The target is a TNT domain-containing protein from Betaproteobacteria.

Target sequence, possibly one domain of the protein: MDSRHTQPNYGALGGNSPFTLLSGTKIDRFGSDFGSFLSPTGTSYGERALRPGTLRAPYSVFEVTSRLEVEAGTIAPWFGEVGMGTQYKLLGDSRVKDLLSSGQLKQIYRGPLNGYNH

Starting antibody Fv, numbered sequentially along each chain: VH: EVQLVESGGGVVQPGGSLRLSCAASGFTVKDDDMHWVRQAPGKGLEWVSVIDSDDDMMYYADSVKGRFSISRDDSKNSLYLQMNSLRTEDTALYYCAKETIRKPKKPPMVYRSLEVWGQGTTVTVSS VL: QSVLTQPPSASGTPGQRVTISCSGSSSNFFYFSVNWYQQLPGTAPKLLIYSNNKRLSGVPDRFSGSKSGTSASLAISGLQSEDEADYYCAAKDENGLYVFGGGTKLTVL

Co-folded model of the target and the binder:
């Protein structure tokens, strides 16, 4: 696939700003725990503007267990999708996996998208 | 002293297989994410694969996916790369590398880098 | 996979300051730290800079890194003949996997 299909600012119109996720907040991701980007649960697939084929990636839902600082932004349109959903980016080079190991996130669901209720 | 030593390179024909080894000393290979990075003659560095330290999840560059398999043997403190269906484009010097995590003053964040490298082992795929 | 773009070559004379750029097309640079590696002829890469601008222990303070927007730079002040090497930037992509720049061959004239 040529580079014109790569999202220019991956996940954000005009960049991201500091934001704090509170305990009990539910966020989700298409992709492995090696990744660093999440959205609020209920963000539609189109609002996420993910590259084609991402629906076949694992889908997981996490719960924030204590105050968690992130960067937050509005997802840019891409790949024929409208975007405009909220994205969260873990700070620095942190991965979902790191926060699972530290206990700042806990996985509450992994499976098909239509299997998660809420 | 932390060291990585690669071995198992050689000359093979297209479609052939090789298994590379990386012996680690001065640290426990299971404790860190371990990577393979290659460098074709006269070219730049290309990331190839990683095995995760905790759950052994494995990730690959698109160029090698389905043909290469990374693994770790904790009893030998060693990392491996099984390379199948080799192509001339796989000709390169193959390095293993250890990822290091550094924590800044303001948690909860970390920074990651490939801090320790071996000297590499050469793979040549030619007819 | 994302691409990090570096000039293929750079040059300077001893004592000069040279700057090697690294530009990303997307999320690597907004969201992830940039690392810099030095590769002397015939040797393995060596980490110089992590976390955009932090020198690894033992790296001379004439090496410095910076990042702004979609661009990062490695600067070498007080250039010395021993600095002649290939230099690579690297960062994680959106899937958490490393991407290297194409490399810059630095020649000390």
């Amino acid at each position: 696939m040529d580079s014109r299909h790569t999202q220019p600012n991956y996940g954000a119109l005009g960049g991201n700003s500091p934001f704090t996720l509170l305990s009990g907040t539910k966020i989700d991701r298409f992709g492995s725990d090696f990744g660093s980007f999440l959205s609020p649960t209920g963000t539609s697939y189109g609002e996420r503007a993910l590259r084609p084929g991402t629906l076949r990636a694992p889908y997981s839902v996490f719960e924030v267990t204590s105050r968690l600082e992130v960067e937050a932004g509005t997802i840019a349109p891409w790949f024929g999708e409208v975007g405009m959903g909220t994205q969260y980016k873990l700070l620095g080079d942190s991965r979902v996996k790191d926060l699972l190991s530290s206990g700042q996130l806990k996985q509450i669901y992994r499976g098909p998208l239509n299997g998660y209720n809420h | 002293e932390v060291q990585l030593v690669e071995s198992g390179g050689g000359v093979v024909q297209p479609g052939g297989s090789l298994r590379l080894s990386c012996a680690a000393s001065g640290f426990t290979v299971k404790d860190d994410d371990m990577h393979w990075v290659r460098q074709a003659p006269g070219k730049g560095l290309e990331w190839v694969s990683v095995i995760d330290s905790d759950d052994d999840m494995m990730y690959y560059a698109d160029s090698v996916k389905g043909r290469f398999s990374i693994s770790r043997d904790d009893s030998k403190n060693s990392l491996y790369l099984q390379m199948n269906s080799l192509r001339t484009e796989d000709t390169a010097l193959y390095y293993c590398a250890k990822e290091t995590i550094r924590k800044p003053k303001k948690p909860p964040m970390v920074y990651r880098s490939l801090e320790v490298w071996g000297q590499g082992t050469t793979v040549t795929v030619s007819s | 996979q994302s691409v990090l773009t570096q000039p293929p070559s750079a040059s300077g004379t001893p004592g000069q300051r040279v700057t090697i750029s690294c530009s990303g097309s997307s999320s690597n640079f907004f969201y992830f730290s940039v690392n810099w590696y030095q590769q002397l002829p015939g040797t393995a890469p060596k980490l110089l800079i992590y976390s955009n601008n932090k020198r690894l222990s033992g790296v001379p303070d004439r090496f410095s890194g910076s990042k702004s927007g979609t661009s990062a730079s490695l600067a070498i002040s007080g250039l010395q003949s021993e600095d002649e090497a290939d230099y690579y930037c690297a960062a994680k992509d959106e899937n958490g996997l490393y991407v290297f720049g194409g490399g810059t061959k630095l020649t000390v004239l």

All structures and changes in binding described here are computed predictions, not measurements.

Variant light p.Ser27Phe, scored against the target: essentially no change in predicted affinity. Light Ser27, in CDR-L1, has no steady contact in the starting design. The phenylalanine reaches target Tyr10 and Gly11, but covering this stretch of the target with a ring seems to earn little. The starting design remains the parent sequence.

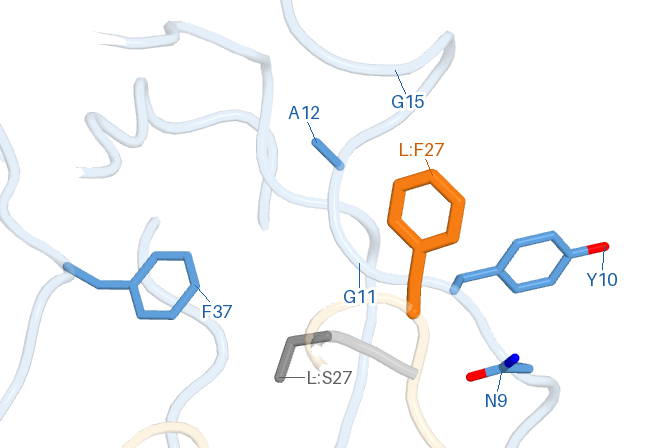
Light p.Ser27Phe near target Tyr10 and Gly11, with the old side chain in gray, the new one in orange and target residues in blue. In every panel, a dashed line is a polar contact in that particular model; a bond that most other predictions lack is treated as absent in the text.

Here's what heavy p.Arg112His does to this binder: it raises predicted affinity. The CDR-H3 arginine forms a salt bridge with target Asp98 but also sits close to the like charge of target Arg95. Histidine still packs on target Asp93 and Arg95, keeps a backbone hydrogen bond to Asp93, and hydrogen-bonds to Asp98. Nearby, heavy Asp33 and Ser53 engage target Lys97, while heavy Asp52 and Asp55 each lose a salt bridge. Relief of repulsion may help in this setting, though the rearranged network makes the cause uncertain. The replacement enters the parent sequence.

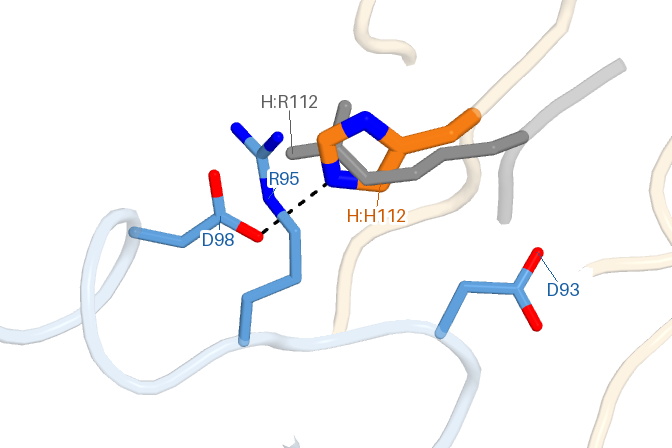
Heavy p.Arg112His with target Asp93, Arg95 and Asp98.

In the presence of heavy p.Ser53Gly and light p.Tyr31Met, predicted binding appears unaffected. Glycine removes a CDR-H2 hydrogen bond to target Lys97. In CDR-L1, methionine gives up the tyrosine's contacts with target Asn9, Asn16 and Phe37, but retains packing on target Tyr10 and Lys89 and the backbone hydrogen bond to Lys89. The lost contacts may be worth little, although the two effects cannot be separated. Neither replacement is kept.

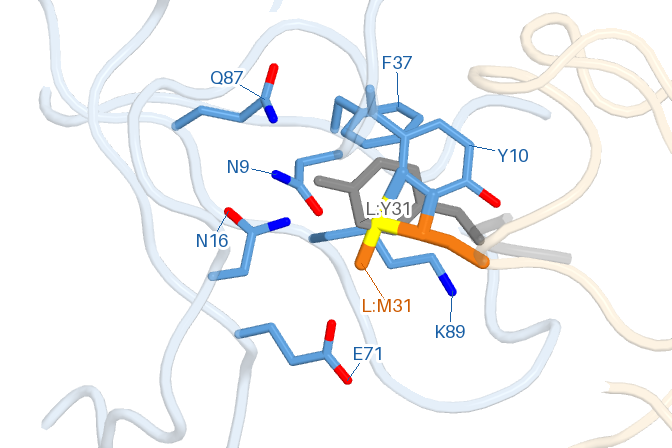
Light p.Tyr31Met among target Asn9, Tyr10, Asn16, Phe37 and Lys89.

Variant light p.Phe30Val leaves predicted affinity about where it was. This CDR-L1 phenylalanine only grazes target Asn9, and the smaller valine has no steady partner. An aromatic ring so lightly engaged is probably dispensable. The parent sequence stays as it is.

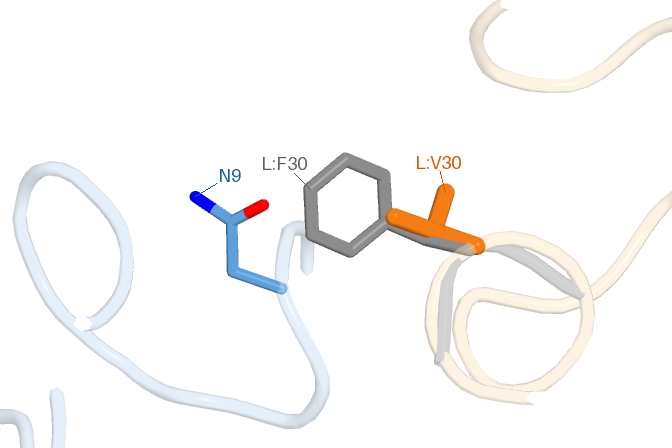
Light p.Phe30Val near target Asn9.

Here's what heavy p.Pro108His does: it keeps predicted affinity about the same. The CDR-H3 proline makes only glancing contact with target Ser94. Histidine hydrogen-bonds to target Gln104 and the backbone of target Arg67, and packs on target Leu68 and Gln104. Heavy Lys106 also picks up a salt bridge with target Glu69 and packing on target Leu91. These additions do not translate into a gain, perhaps because exposed polar groups are about as well satisfied by water. The proline stays.

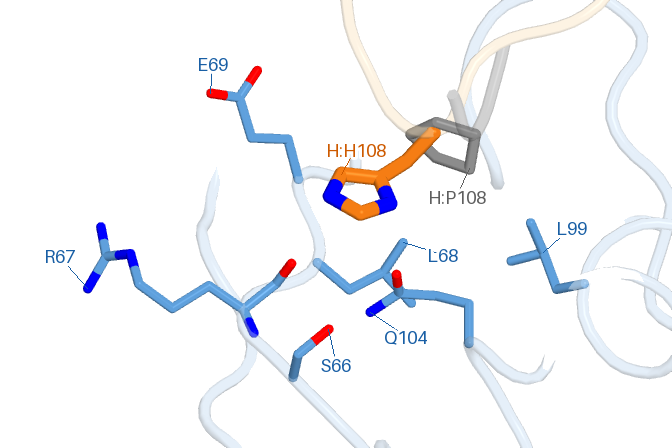
Heavy p.Pro108His beside target Arg67, Leu68, Glu69 and Gln104.

With heavy p.Pro108Gln, binding to the target also appears unaffected in the prediction. Glutamine loses the proline's faint contact with target Ser94 and finds no lasting substitute. Since a well-connected histidine and an unengaged glutamine fare alike, this position seems to contribute little. The replacement is set aside.

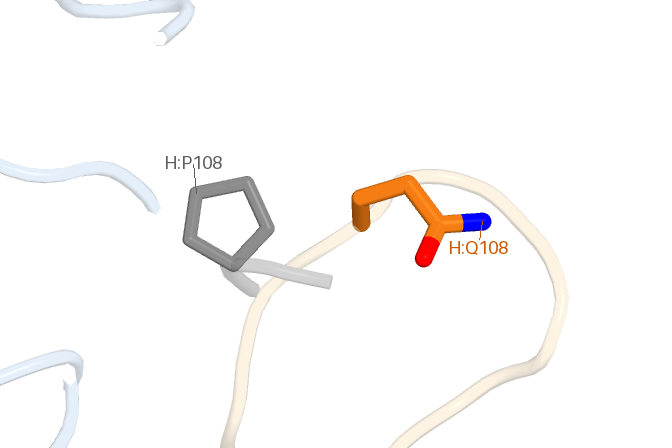
Heavy p.Pro108Gln, with the old binder laid onto the new pose and no target residue close enough to be drawn.

Variant light p.Ser27Ala, scored against the target: no appreciable change in computed affinity. In the current parent sequence, light Ser27 hydrogen-bonds to the backbone of target Gln7 and Tyr10 and packs on target Pro8 and Tyr10. Alanine, lacking the hydroxyl, just brushes Tyr10, and light Asn28 and Tyr31 lose contacts with the same target segment. Together with the phenylalanine result, this suggests that the hold on this segment matters little. Serine is retained.

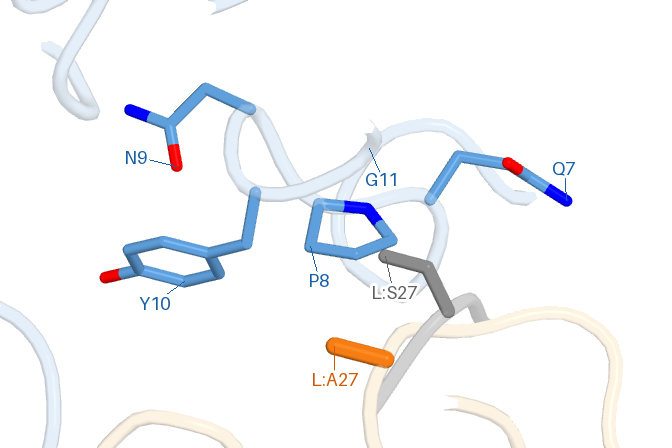
Light p.Ser27Ala along target Gln7, Pro8 and Tyr10.

Here's what heavy p.Pro108Lys does to this binder: it leaves expected affinity largely unchanged. The lysine trades a marginal contact with target Ser94 for one with target Gln104, and its charge finds no salt bridge. Elsewhere, light Ser27 gains packing on target His5 and light Asn28 loses it on target Tyr10. Position 108 appears to tolerate quite different side chains, and the parent sequence is unchanged.

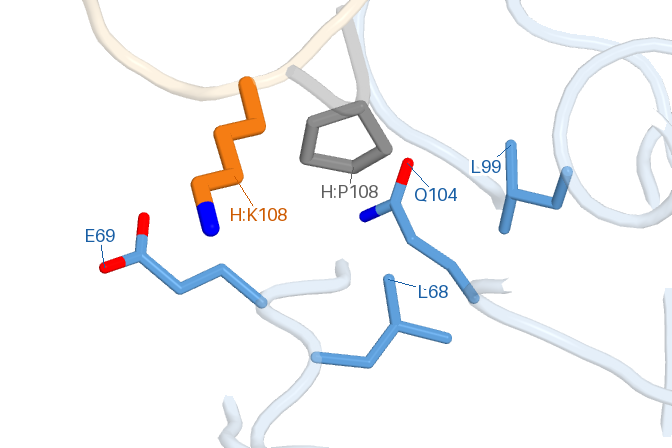
Heavy p.Pro108Lys near target Leu68, Glu69 and Gln104.

In the presence of heavy p.Val110Pro, predicted binding appears enhanced. The CDR-H3 valine makes a backbone-to-backbone hydrogen bond with target Asp93, bonds through its backbone to target Ser94, and packs on target Ser94 and Asp98. Proline keeps only the Asp93 bond. Around it, heavy His112 exchanges its bond to target Asp98 for one to the Asp93 backbone, heavy Met57 packs on target Phe34, and heavy Tyr59 bonds to target Ser32, while a few other contacts lapse.

Because proline itself touches less, a plausible explanation is conformational: its ring restricts the backbone and may hold the loop in a shape suited to target Asp93. The replacement joins heavy His112 in the parent sequence.

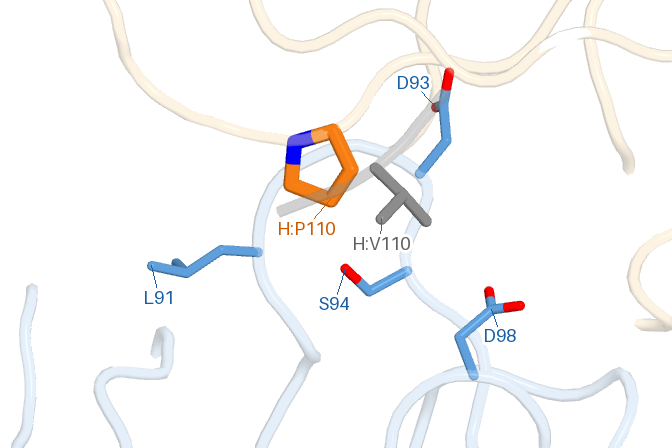
Heavy p.Val110Pro with target Asp93, Ser94 and Asp98.

Variant heavy p.Met109Ala shows little change in predicted affinity. The CDR-H3 methionine lies against target Leu91 and Gly92, and alanine still reaches Leu91. The rest of the long, flexible side chain apparently adds little. Methionine is kept.

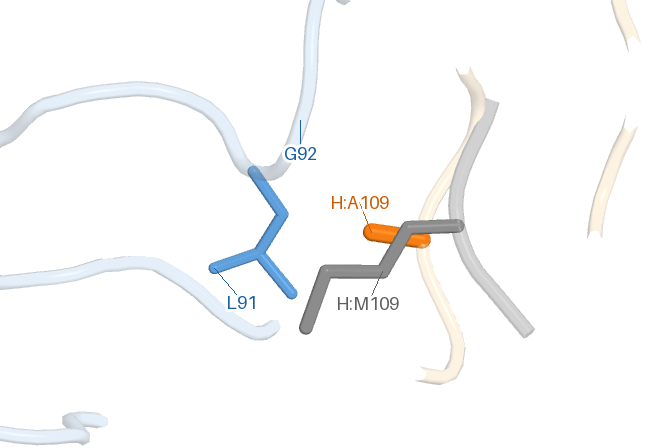
Heavy p.Met109Ala against target Leu91 and Gly92.

Here's what heavy p.Asp52Glu does: it lowers predicted affinity sharply. Both the CDR-H2 aspartate and the glutamate pack on target Phe34 and Lys97, and the charge is the same. Heavy Met57 loses its packing on Phe34, while light Tyr31 gains a hydrogen bond to target Gln87. These small changes do not account for so large a loss. One possibility is that the site needs a short carboxylate and cannot comfortably take an extra methylene. Aspartate stays.

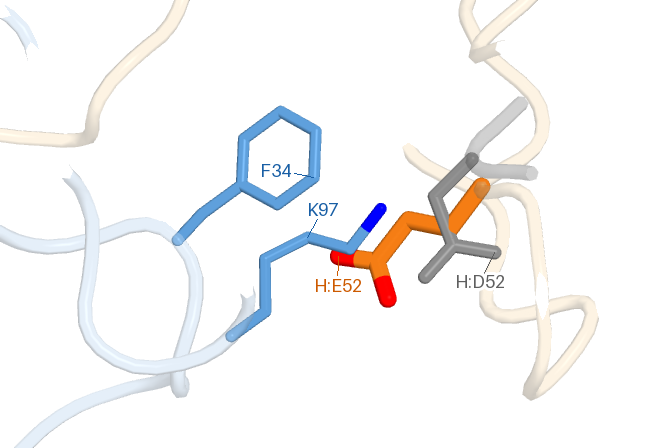
Heavy p.Asp52Glu beside target Phe34 and Lys97.

With heavy p.Ile101Gln, modelled binding appears diminished. Isoleucine and glutamine both lie at the edge of contact with target Asp98, so direct interactions do not explain the result. Heavy His112, however, loses its hydrogen bond to the backbone of target Asp93. The branched, nonpolar isoleucine may support CDR-H3 in a way that a flexible polar side chain cannot. The replacement is dropped.

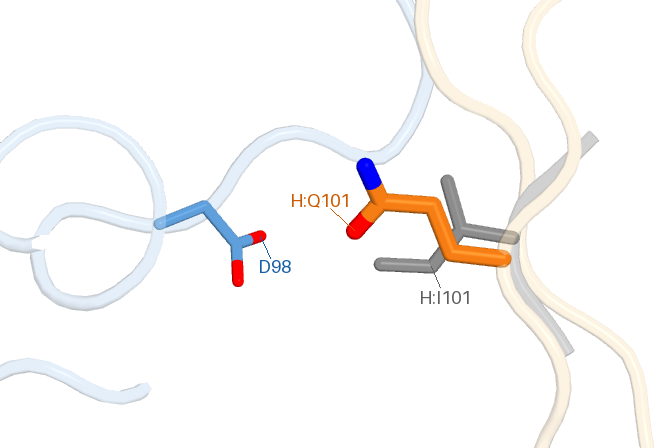
Heavy p.Ile101Gln near target Asp98.

Variant heavy p.His112Arg with light p.Phe30Val, scored against the target: a gain in predicted affinity. The pose shifts. The restored arginine regains its salt bridge with target Asp98, along with its proximity to target Arg95, while light Val30 only skims target Asn16. Heavy Asp52 now pairs with Arg95 and heavy Asp55 with target Lys97. Against this, heavy Asp33 and Ser53 lose their bonds to Lys97, heavy Met57 leaves target Phe34, and heavy Asp54 comes near the like charge of Asp98.

Earlier, histidine outperformed arginine and the valine alone made no difference, but both comparisons were made without heavy Pro110. The preference at heavy position 112 may therefore depend on its surroundings, and neither replacement can be credited alone. Both enter the parent sequence.

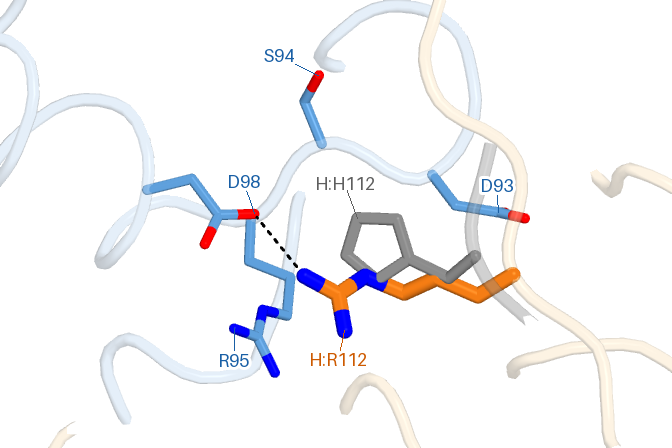
Heavy p.His112Arg with target Asp93, Arg95 and Asp98.

Here's what heavy p.Pro110Leu does to this binder: it lowers predicted affinity. Leucine keeps the main-chain bond with target Asp93, adds a backbone bond to target Ser94, and packs on target Asp98 instead of Ser94. Heavy Pro107 and light Ser27 also gain packing, on target Leu91 and Tyr10 respectively. Leucine thus behaves much as valine did, making more contacts than proline yet faring worse. This supports the inference that backbone restraint is what counts here, and proline stays.

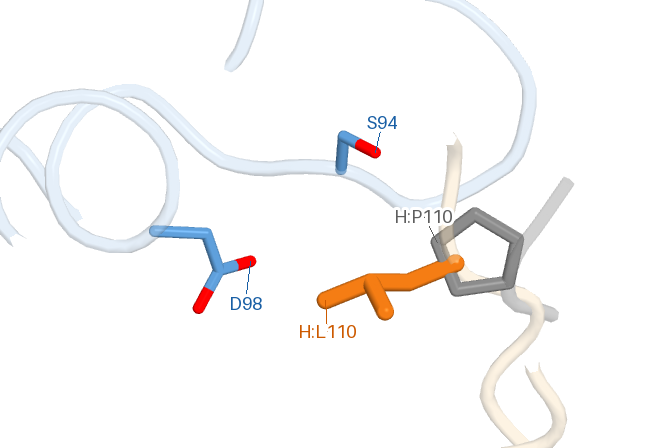
Heavy p.Pro110Leu beside target Ser94 and Asp98.

In the presence of heavy p.Asp52Val and light p.Asn28Tyr, predicted binding appears greatly diminished. Valine still packs on target Phe34 and Lys97 but cannot form the aspartate's salt bridges with target Arg95 and Lys97. In CDR-L1, tyrosine keeps contact with target Phe37 and reaches target Trp78, but loses the asparagine's hydrogen bond to target Gln87. Light Phe32 also comes off Phe37, and light Lys92 approaches the like charge of Arg95. The glutamate result makes heavy position 52 a likely contributor, though either replacement could be responsible. Both are discarded.

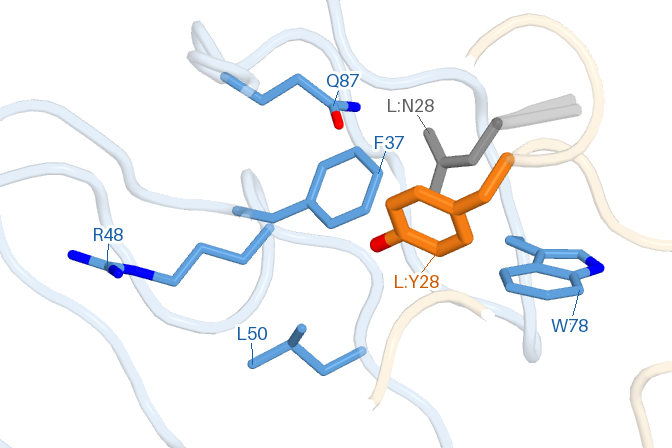
Light p.Asn28Tyr near target Phe37, Trp78 and Gln87.

Variant light p.Asn95Asp gives about the same predicted affinity as the parent sequence. The CDR-L3 asparagine sits loosely by target Arg29, Phe34 and Gly35, and aspartate forms a salt bridge with Arg29. The charges are complementary, but the cost of stripping water from them may cancel the benefit. Asparagine is retained.

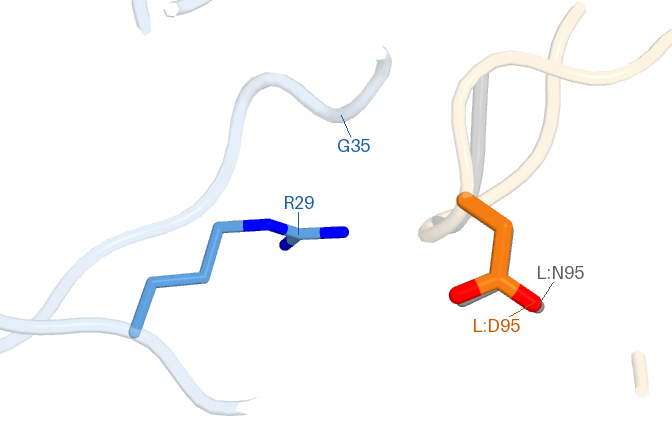
Light p.Asn95Asp with target Arg29 and Gly35.

Here's what light p.Tyr31Ser and light p.Asn95Asp do together: they keep predicted affinity roughly unchanged. Serine replaces the tyrosine's packing on target Asn16 and Glu71 with hydrogen bonds and still contacts target Phe37 and Lys89, so a small polar residue seems able to serve this partly polar patch. The aspartate now only grazes target Arg29 and its surroundings, suggesting that its salt bridge is easily lost. Neither replacement is carried forward.

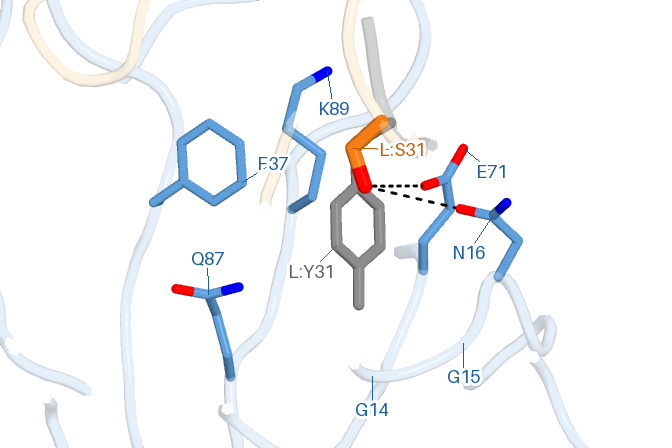
Light p.Tyr31Ser among target Asn16, Phe37, Glu71 and Lys89.

The best design overall differs from the start by heavy p.Val110Pro and light p.Phe30Val, with heavy position 112 back at arginine. It is predicted to bind far better than the starting design, and confidence in its modelled interface is moderate.

Final sequence: VH: EVQLVESGGGVVQPGGSLRLSCAASGFTVKDDDMHWVRQAPGKGLEWVSVIDSDDDMMYYADSVKGRFSISRDDSKNSLYLQMNSLRTEDTALYYCAKETIRKPKKPPMPYRSLEVWGQGTTVTVSS VL: QSVLTQPPSASGTPGQRVTISCSGSSSNFVYFSVNWYQQLPGTAPKLLIYSNNKRLSGVPDRFSGSKSGTSASLAISGLQSEDEADYYCAAKDENGLYVFGGGTKLTVL

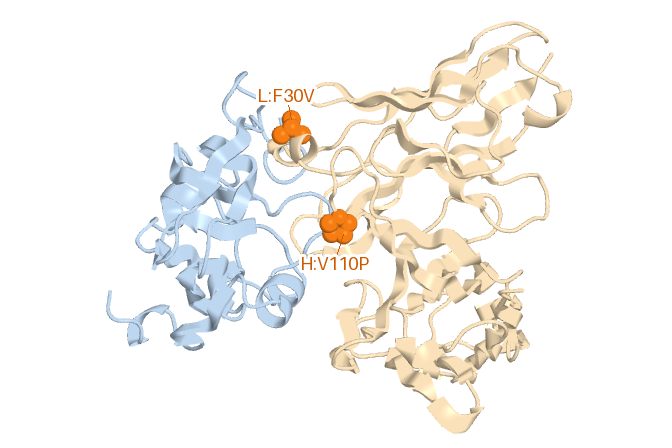
The final complex, with the target in pale blue, the binder in pale orange and the side chains that differ from the start as orange spheres.

For this target, the predictions favor a binder anchored on target Asp93 through Asp98 and on target Phe34. Acidic side chains at heavy positions 33, 52, 54 and 55 meet target Arg95 and Lys97, and aspartate is the preferred residue at 52, where it joins heavy Val50, heavy Tyr59 and light Leu97 around Phe34. In CDR-H3, the predictions favor proline at heavy 110, bonding through its backbone to target Asp93, and isoleucine over glutamine at heavy 101. Heavy 112 is best served by a residue that reaches both Asp93 and Asp98, with the choice of arginine or histidine apparently depending on context. Light Asn28, Tyr31, Phe32 and Glu94 cover target Phe37, although light 31 appears not to need its ring.

The changes to avoid, on these predictions, are lengthening heavy Asp52, giving up heavy Pro110 for valine or leucine, and putting glutamine at heavy 101. Removing the charge at heavy 52 and enlarging light 28 are also disfavored, at least together. Extra contacts from heavy 108 and light 27 or 95 bring no predicted benefit.